# Fitting a two-helix minibinder to MazG

One leucine on the surface of MazG, a bacterial nucleotide pyrophosphohydrolase, meets side chains from both helices of our 76-residue minibinder. Every structure and binding change here comes from computation, not measurement.

The target: MKLSEIGQRILKQAEDKGWGHTKESLNVAEKTMLIATEITELREATTTVVSSPKDTIESETADILMRTLHLGTAWGIDFDSEEIFTSRFKDHAIKSITDDDYLYLYSLVTSAYDQYRHKEIDNFKMSLKIIALEVNYLAQDLDMDIATACLNKISINESRVWDKEKLNGNYYKGSQS

The starting binder: SRKLRKMKEKLQKKERDLLEQFLKLAREIEDFDSDDDDAFEKAAEKISKLREEYMEYLEEKAEYLEKVRRERRRER

Structure prediction before any mutation:
């Protein structure tokens, strides 16, 4: 499944559930900082003394991707068009995620927000796209089925009963169903 | 060489310090109320300062790697 299709499913579910689904309804500072929290969750899953199960690592990786797709799709990013940039993960067949890799991922989030706050909107959108592309390439290096992981999370969220006021558009922090 | 080893150790310390700062910030964000826009904005300002430190780290790392490459050519 293409990244754009996943992003559109996220937005449609958000709209149907009354969550944030437009660029005007999504707080950029909040949403970019929440991408950083998902990177931290992935690091914690991969650096414990007893490594977390593969399904857990796939779920944390999917959270990074889905938060990025949610914000980026609302901003009209075309995630399926190719970009020319020096990718850290594309076709590098890495077998594990190092602390230097995590610093790189954090740096992409910092770049996205920095461009946004300086009103460099095209660069902000490009930075978000690069996050999504790099996370997708990282998943491919690690032999993850990231599309299925994302679809499973969408399905779980569809079955939940949500309090719109309490959630305030926080798609990924929902209570247990 | 001893000089290159010292540079490597300095870079490893900067890497750890930067990563710990990002981890600490992310854990603080997890405790925010979802409607506390001020808290998220202040966190985003902190991350901008960390970006500057990361860019400095990358410059130092590139310098170190170039010196390692030069040393390997001499040892041929």
């Amino acid at each position: 499944m293409k990244l754009s299709e996943i992003g559109q499913r996220i937005l449609k579910q958000a709209e149907d559930k009354g969550w944030g689904h437009t660029k005007e309804s999504l707080n950029v500072a909040e949403k970019t900082m929440l991408i950083a929290t998902e990177i931290t969750e992935l690091r914690e899953a991969t650096t414990t003394v007893v490594s977390s199960p593969k399904d857990t690592i796939e779920s944390e990786t999917a959270d990074i991707l889905m938060r990025t797709l949610h914000l980026g799709t609302a901003w009209g990013i075309d995630f399926d068009s190719e970009e020319i940039f020096t990718s850290r993960f594309k076709d590098h067949a890495i077998k594990s995620i190092t602390d230097d890799d995590y610093l790189y991922l954090y740096s992409l989030v910092t770049s996205a927000y920095d461009q946004y706050r300086h009103k460099e909107i095209d660069n902000f959108k490009m930075s978000l796209k690069i996050i999504a592309l790099e996370v997708n390439y990282l998943a491919q290096d690690l032999d993850m089925d990231i599309a299925t992981a994302c679809l499973n999370k969408i399905s779980i969220n569809e079955s939940r009963v949500w309090d719109k006021e309490k959630l305030n558009g926080n798609y990924y922090k929902g209570s247990q169903s | 060489s001893r000089k290159l080893r010292k540079m490597k150790e300095k870079l490893q310390k900067k890497e750890r310090d930067l990563l710990e700062q990002f981890l600490k910030l992310a854990r603080e964000i997890e405790d925010f109320d979802s409607d506390d826009d001020d808290a998220f904005e202040k966190a985003a300002e902190k991350i901008s300062k960390l970006r500057e430190e990361y860019m400095e780290y990358l410059e130092e790392k590139a310098e170190y790697l170039e010196k390692v490459r030069r040393e390997r050519r001499r040892e041929r």

That leucine is the target's L103, on a mostly helical site mixing nonpolar and charged side chains. Each trial edits the parent sequence, meaning the best design so far, and is compared with it.

## 1. A44→Q/Y54→F

What does A44→Q/Y54→F do on the binder's second helix? Predicted binding is greatly reduced. In the parent, A44 touches the target's M33 and Y113, and Y54 rests on its L103 and S107. The edits add bulk and remove a hydroxyl, but no reliable bound structure emerges to show which matters.

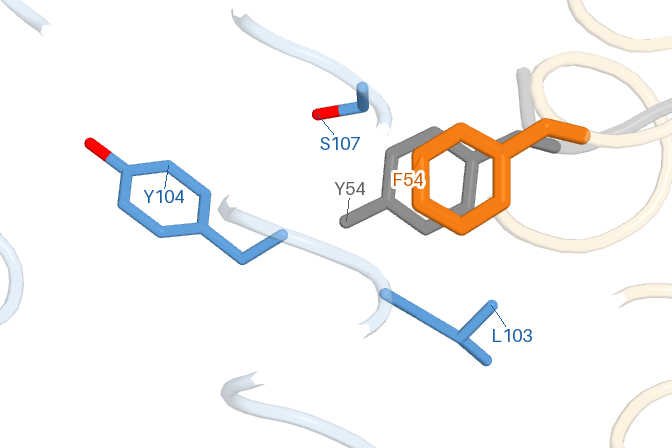
Y54→F near L103, Y104 and S107, with the old side chain gray, the new one orange and target residues blue. In every panel, a dashed line is a polar contact in that particular model; the text counts only contacts that most of the models share.

## 2. I29→Y/Y54→V

How does I29→Y/Y54→V, one edit per helix, fare? It brings a large predicted loss. Tyrosine 29 keeps the target's M33 but loses T37. Valine 54 still reaches the target's L103 and S107, though it may cover them less well than a ring.

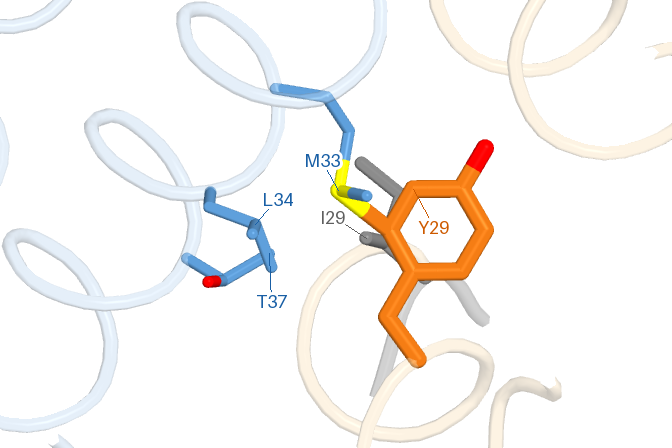
I29→Y beside the target's M33, L34 and T37.

## 3. A44→Q/Y54→H

What about A44→Q/Y54→H? Predicted binding is again much reduced. The binder shifts, and Q44 trades the target's M33 for a hydrogen bond to R117. The smaller, more polar H54 only grazes the target's L103 and S107, suggesting that the new bond cannot replace lost packing.

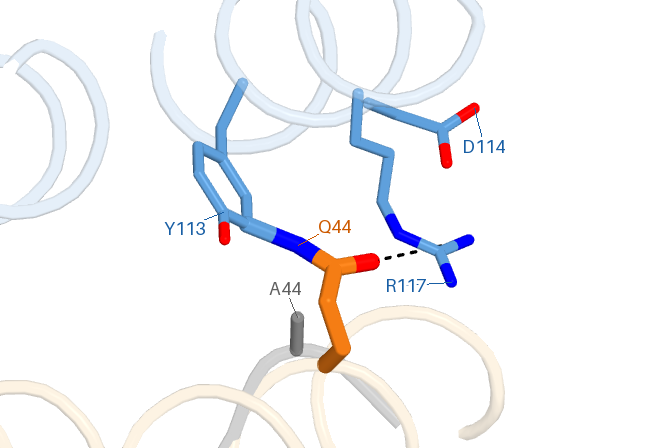
A44→Q near the target's Y113, D114 and R117, with the old binder overlaid on the new pose.

## 4. E15→I/A44→S

Does E15→I/A44→S help? No, predicted binding is reduced. Isoleucine removes a negative charge near the target's D100 and lies against D99, D100 and L103. Serine, however, makes little contact where alanine met the target's M33 and Y113, and the binder moves, possibly cancelling any electrostatic relief.

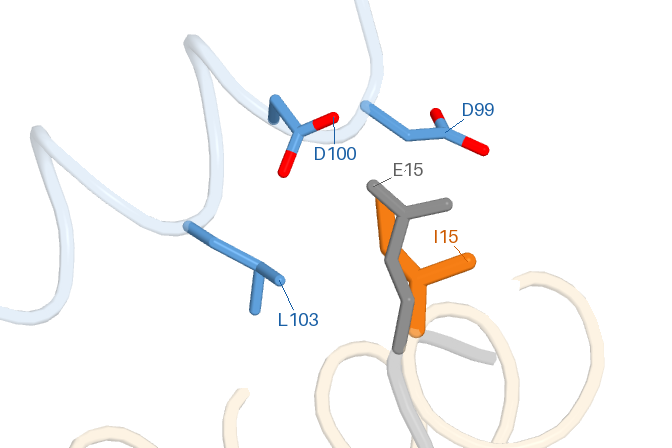
E15→I beside the target's D99, D100 and L103.

## 5. F40→E/E45→R

What follows from F40→E/E45→R on the second helix? The result is a large predicted loss. The binder's F40 lay against the target's E30 and L34, whereas glutamate hardly reaches the target in a shifted pose. Acid may be unwelcome near that E30. Position 45 makes no stable contact before or after.

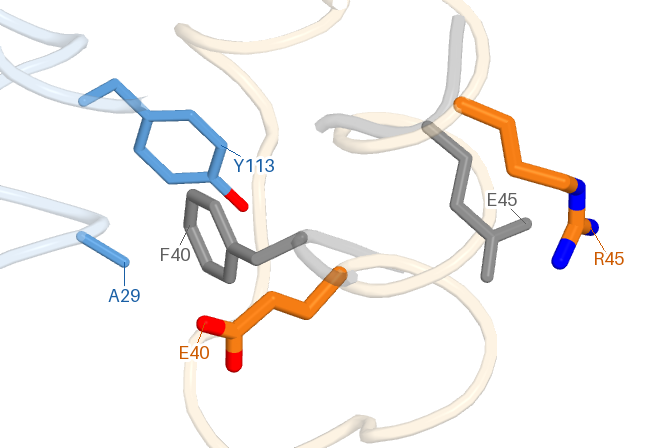
F40→E/E45→R with the target's A29 and Y113, the old binder overlaid on the new pose.

## 6. F22→L/R51→F

How does the binder take F22→L/R51→F? Predicted binding falls sharply. The parent's F22 touches the target's L103, Y106 and T110, while R51 lies on T110 and forms a salt bridge with D114. Phenylalanine cannot make that bridge, a plausible cost, though the variant has no trustworthy pose to inspect.

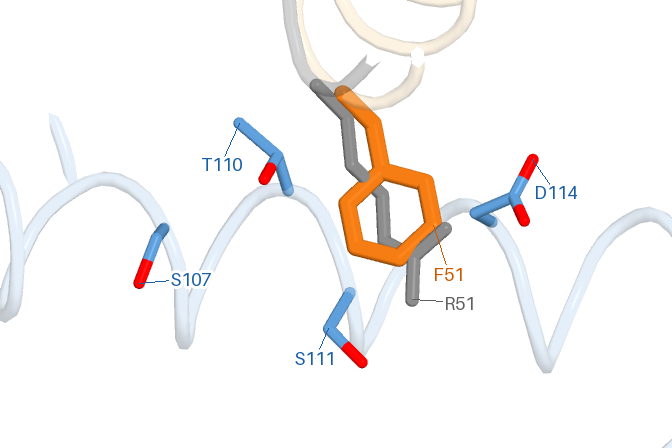
R51→F near the target's S107, T110, S111 and D114.

## 7. L19→Y/L23→A

And L19→Y/L23→A, a turn apart on the first helix? The predicted loss is large. The parent's L19 nestles among the target's R43, D99, L103 and Y106, and L23 touches T40 and R43. Tyrosine may crowd that first spot, but the model cannot place this variant with confidence.

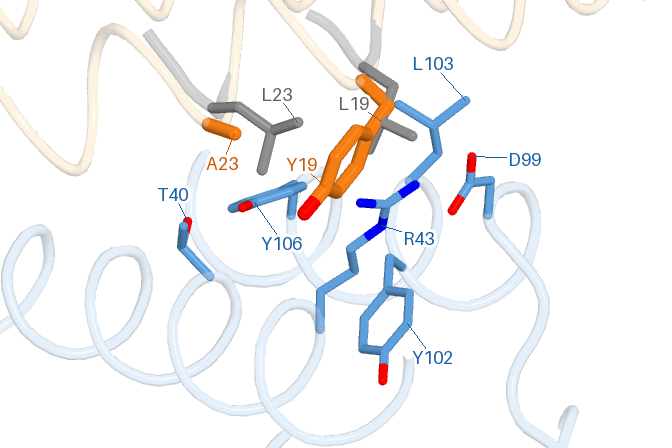
L19→Y/L23→A among the target's T40, R43, D99, Y102, L103 and Y106.

## 8. E15→R/L23→A

What does E15→R/L23→A bring? Predicted binding is improved, and both edits enter the parent sequence. Arginine turns repulsion from the target's D100 into a salt bridge, also touching D99 and L103. Alanine keeps the target's T40 but gives up R43. Charge pairing is the likelier benefit, and since L23→A is tolerable here, suspicion for trial 7 falls on L19→Y.

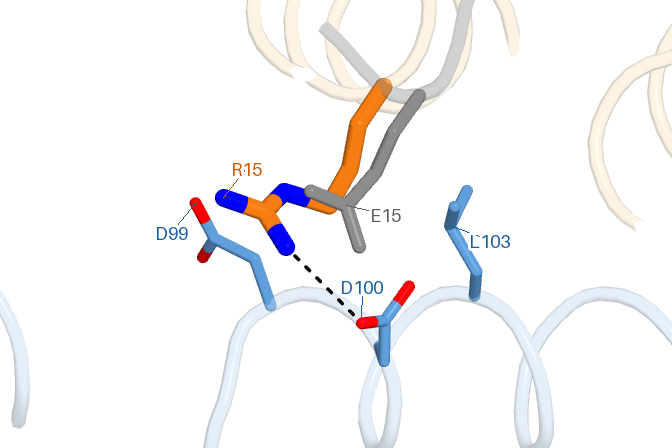
E15→R beside the target's D99, D100 and L103.

## 9. L18→V/F22→P

Where does L18→V/F22→P lead? Predicted binding is strongly reduced. Position 18 still touches the target's L103, while position 22 keeps Y106 but loses L103 and T110. Proline lacks the backbone NH that a helix uses for hydrogen bonding, so it may also distort the first helix.

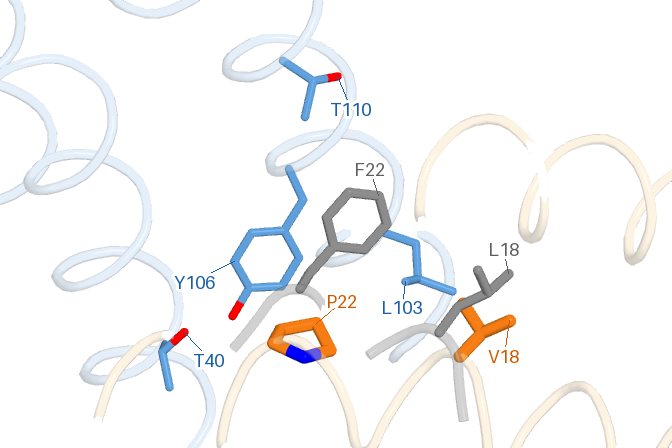
F22→P/L18→V near the target's T40, L103, Y106 and T110.

## 10. R27→E/F40→Y

Does R27→E/F40→Y make a difference? Predicted binding is essentially unchanged, and the parent stays. A salt bridge to the target's E44 becomes a like-charge encounter, suggesting that bridge is dispensable. Tyrosine 40 rests on the target's A29 and E30, as phenylalanine does in this parent, but loses a backbone hydrogen bond to Y113.

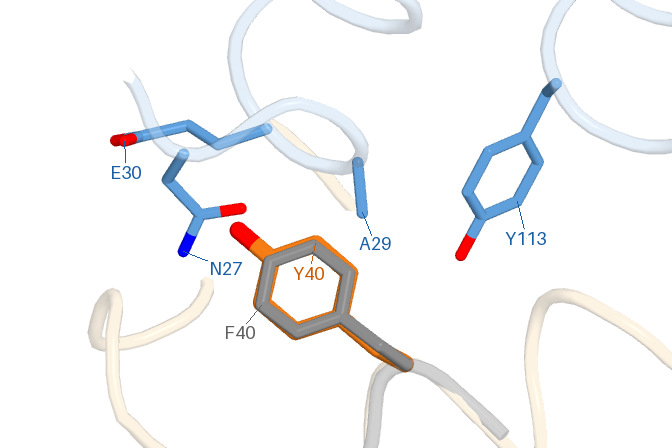
F40→Y near the target's N27, A29, E30 and Y113.

## 11. R15→P/R27→I

What happens with R15→P/R27→I? A large predicted loss follows. The salt bridges to the target's D100 and E44 both disappear: P15 touches only L103, and I27 has no lasting partner. Given trial 10, position 15 is the likelier cause, through lost charge or helix strain.

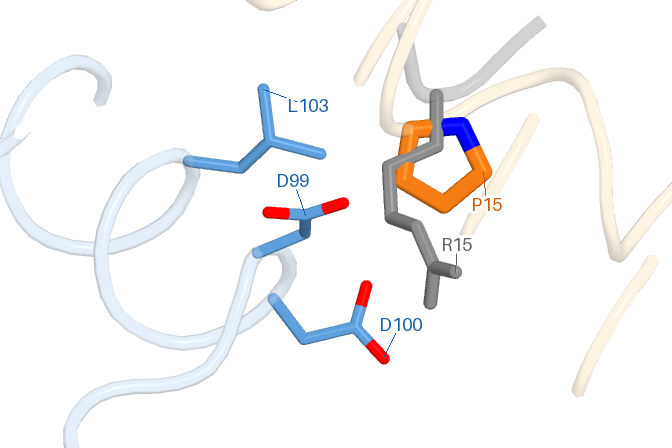
R15→P beside the target's D99, D100 and L103.

## 12. L19→V/Y54→F

How about L19→V/Y54→F? Predicted binding is heavily reduced, with no dependable pose. Shorter valine may underfill the space L19 occupies among the target's R43, D99, Y102, L103 and Y106. Yet Y54→F, over the target's L103 and S107, also featured in trial 1's loss, so either edit could be responsible.

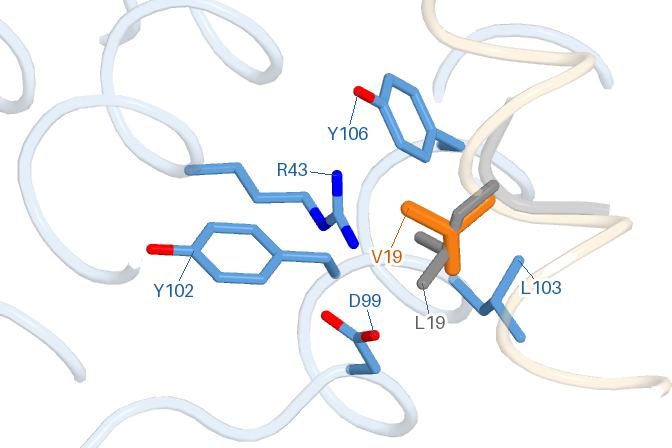
L19→V among the target's R43, D99, Y102, L103 and Y106.

## 13. R15→E/A26→P

What comes of R15→E/A26→P? Predicted binding is reduced. Glutamate hydrogen-bonds to the backbone of the target's D100, but replaces the salt bridge with like charges near D99 and D100. Proline 26 keeps the target's A36 and adds M33, though it may strain the helix.

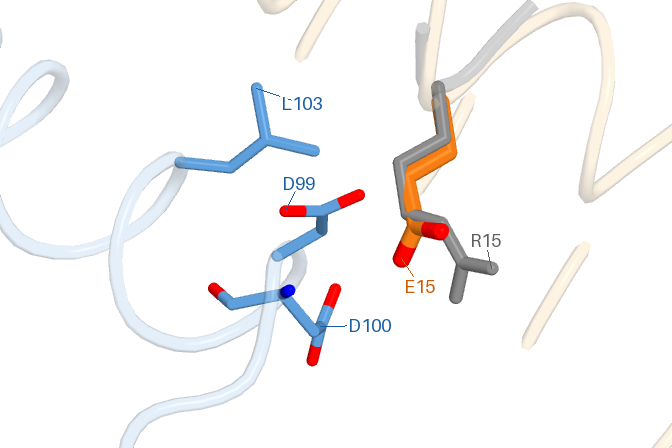
R15→E beside the target's D99, D100 and L103.

## 14. F22→Y/A44→L

What is the effect of F22→Y/A44→L? Predicted binding stays about level, so neither edit is kept. Tyrosine preserves phenylalanine's contacts with the target's L103, Y106 and T110. Leucine adds the target's Y113 to alanine's contact with R117, so bulk at 44 appears tolerable in this parent.

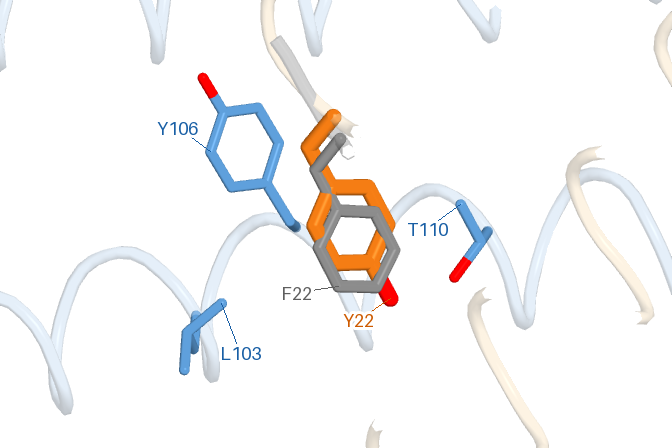
F22→Y against the target's L103, Y106 and T110.

## 15. F22→V/F40→H

How does F22→V/F40→H compare? It gives a predicted gain, and both edits are kept. Valine retains only the target's Y106, and histidine merely brushes A29, Y113 and R117. Meanwhile the binder's A26 gains the target's M33, and its I29 gains the target's A29 and Y113. Smaller side chains may let the first helix settle differently, but neither edit is isolated.

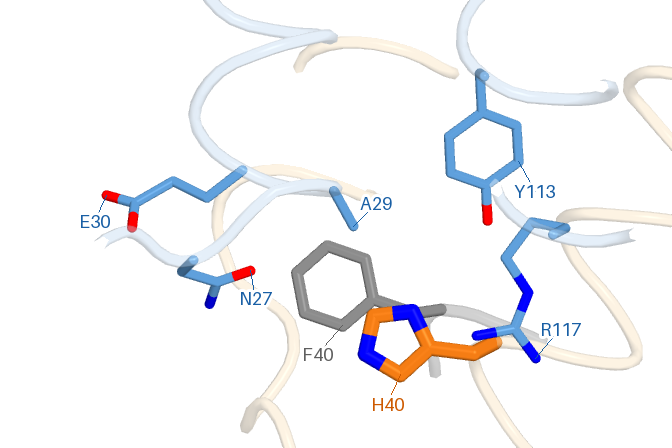
F40→H near the target's N27, A29, E30, Y113 and R117.

## What this target wants

The best design carries E15→R/F22→V/L23→A/F40→H. Its predicted binding is greatly improved over the start, and its interface is modelled with confidence.

The final binder: SRKLRKMKEKLQKKRRDLLEQVAKLAREIEDFDSDDDDAHEKAAEKISKLREEYMEYLEEKAEYLEKVRRERRRER

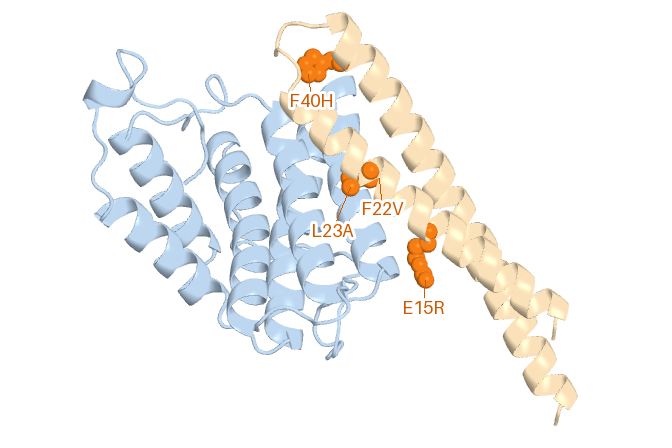
The final complex, with the target pale blue, the binder pale orange and side chains changed from the start as orange spheres.

The predictions favor positive charge opposite the target's aspartates: the binder's R15 and K61 pair with D100, which its Y57 also hydrogen-bonds, and its R51 pairs with D114.

They also favor keeping the binder's L19 and Y54 against the target's L103. Every variant replacing either brings a large predicted loss, although always alongside another edit. The binder's A26, I29 and I47 supply nonpolar cover for the target's M33.

More contact is not always favored: the best design has small nonpolar residues at binder positions 22 and 23, and a lightly engaged histidine at 40. The predictions argue against glutamate at binder position 15, probably at 40 too, and against proline in the first helix.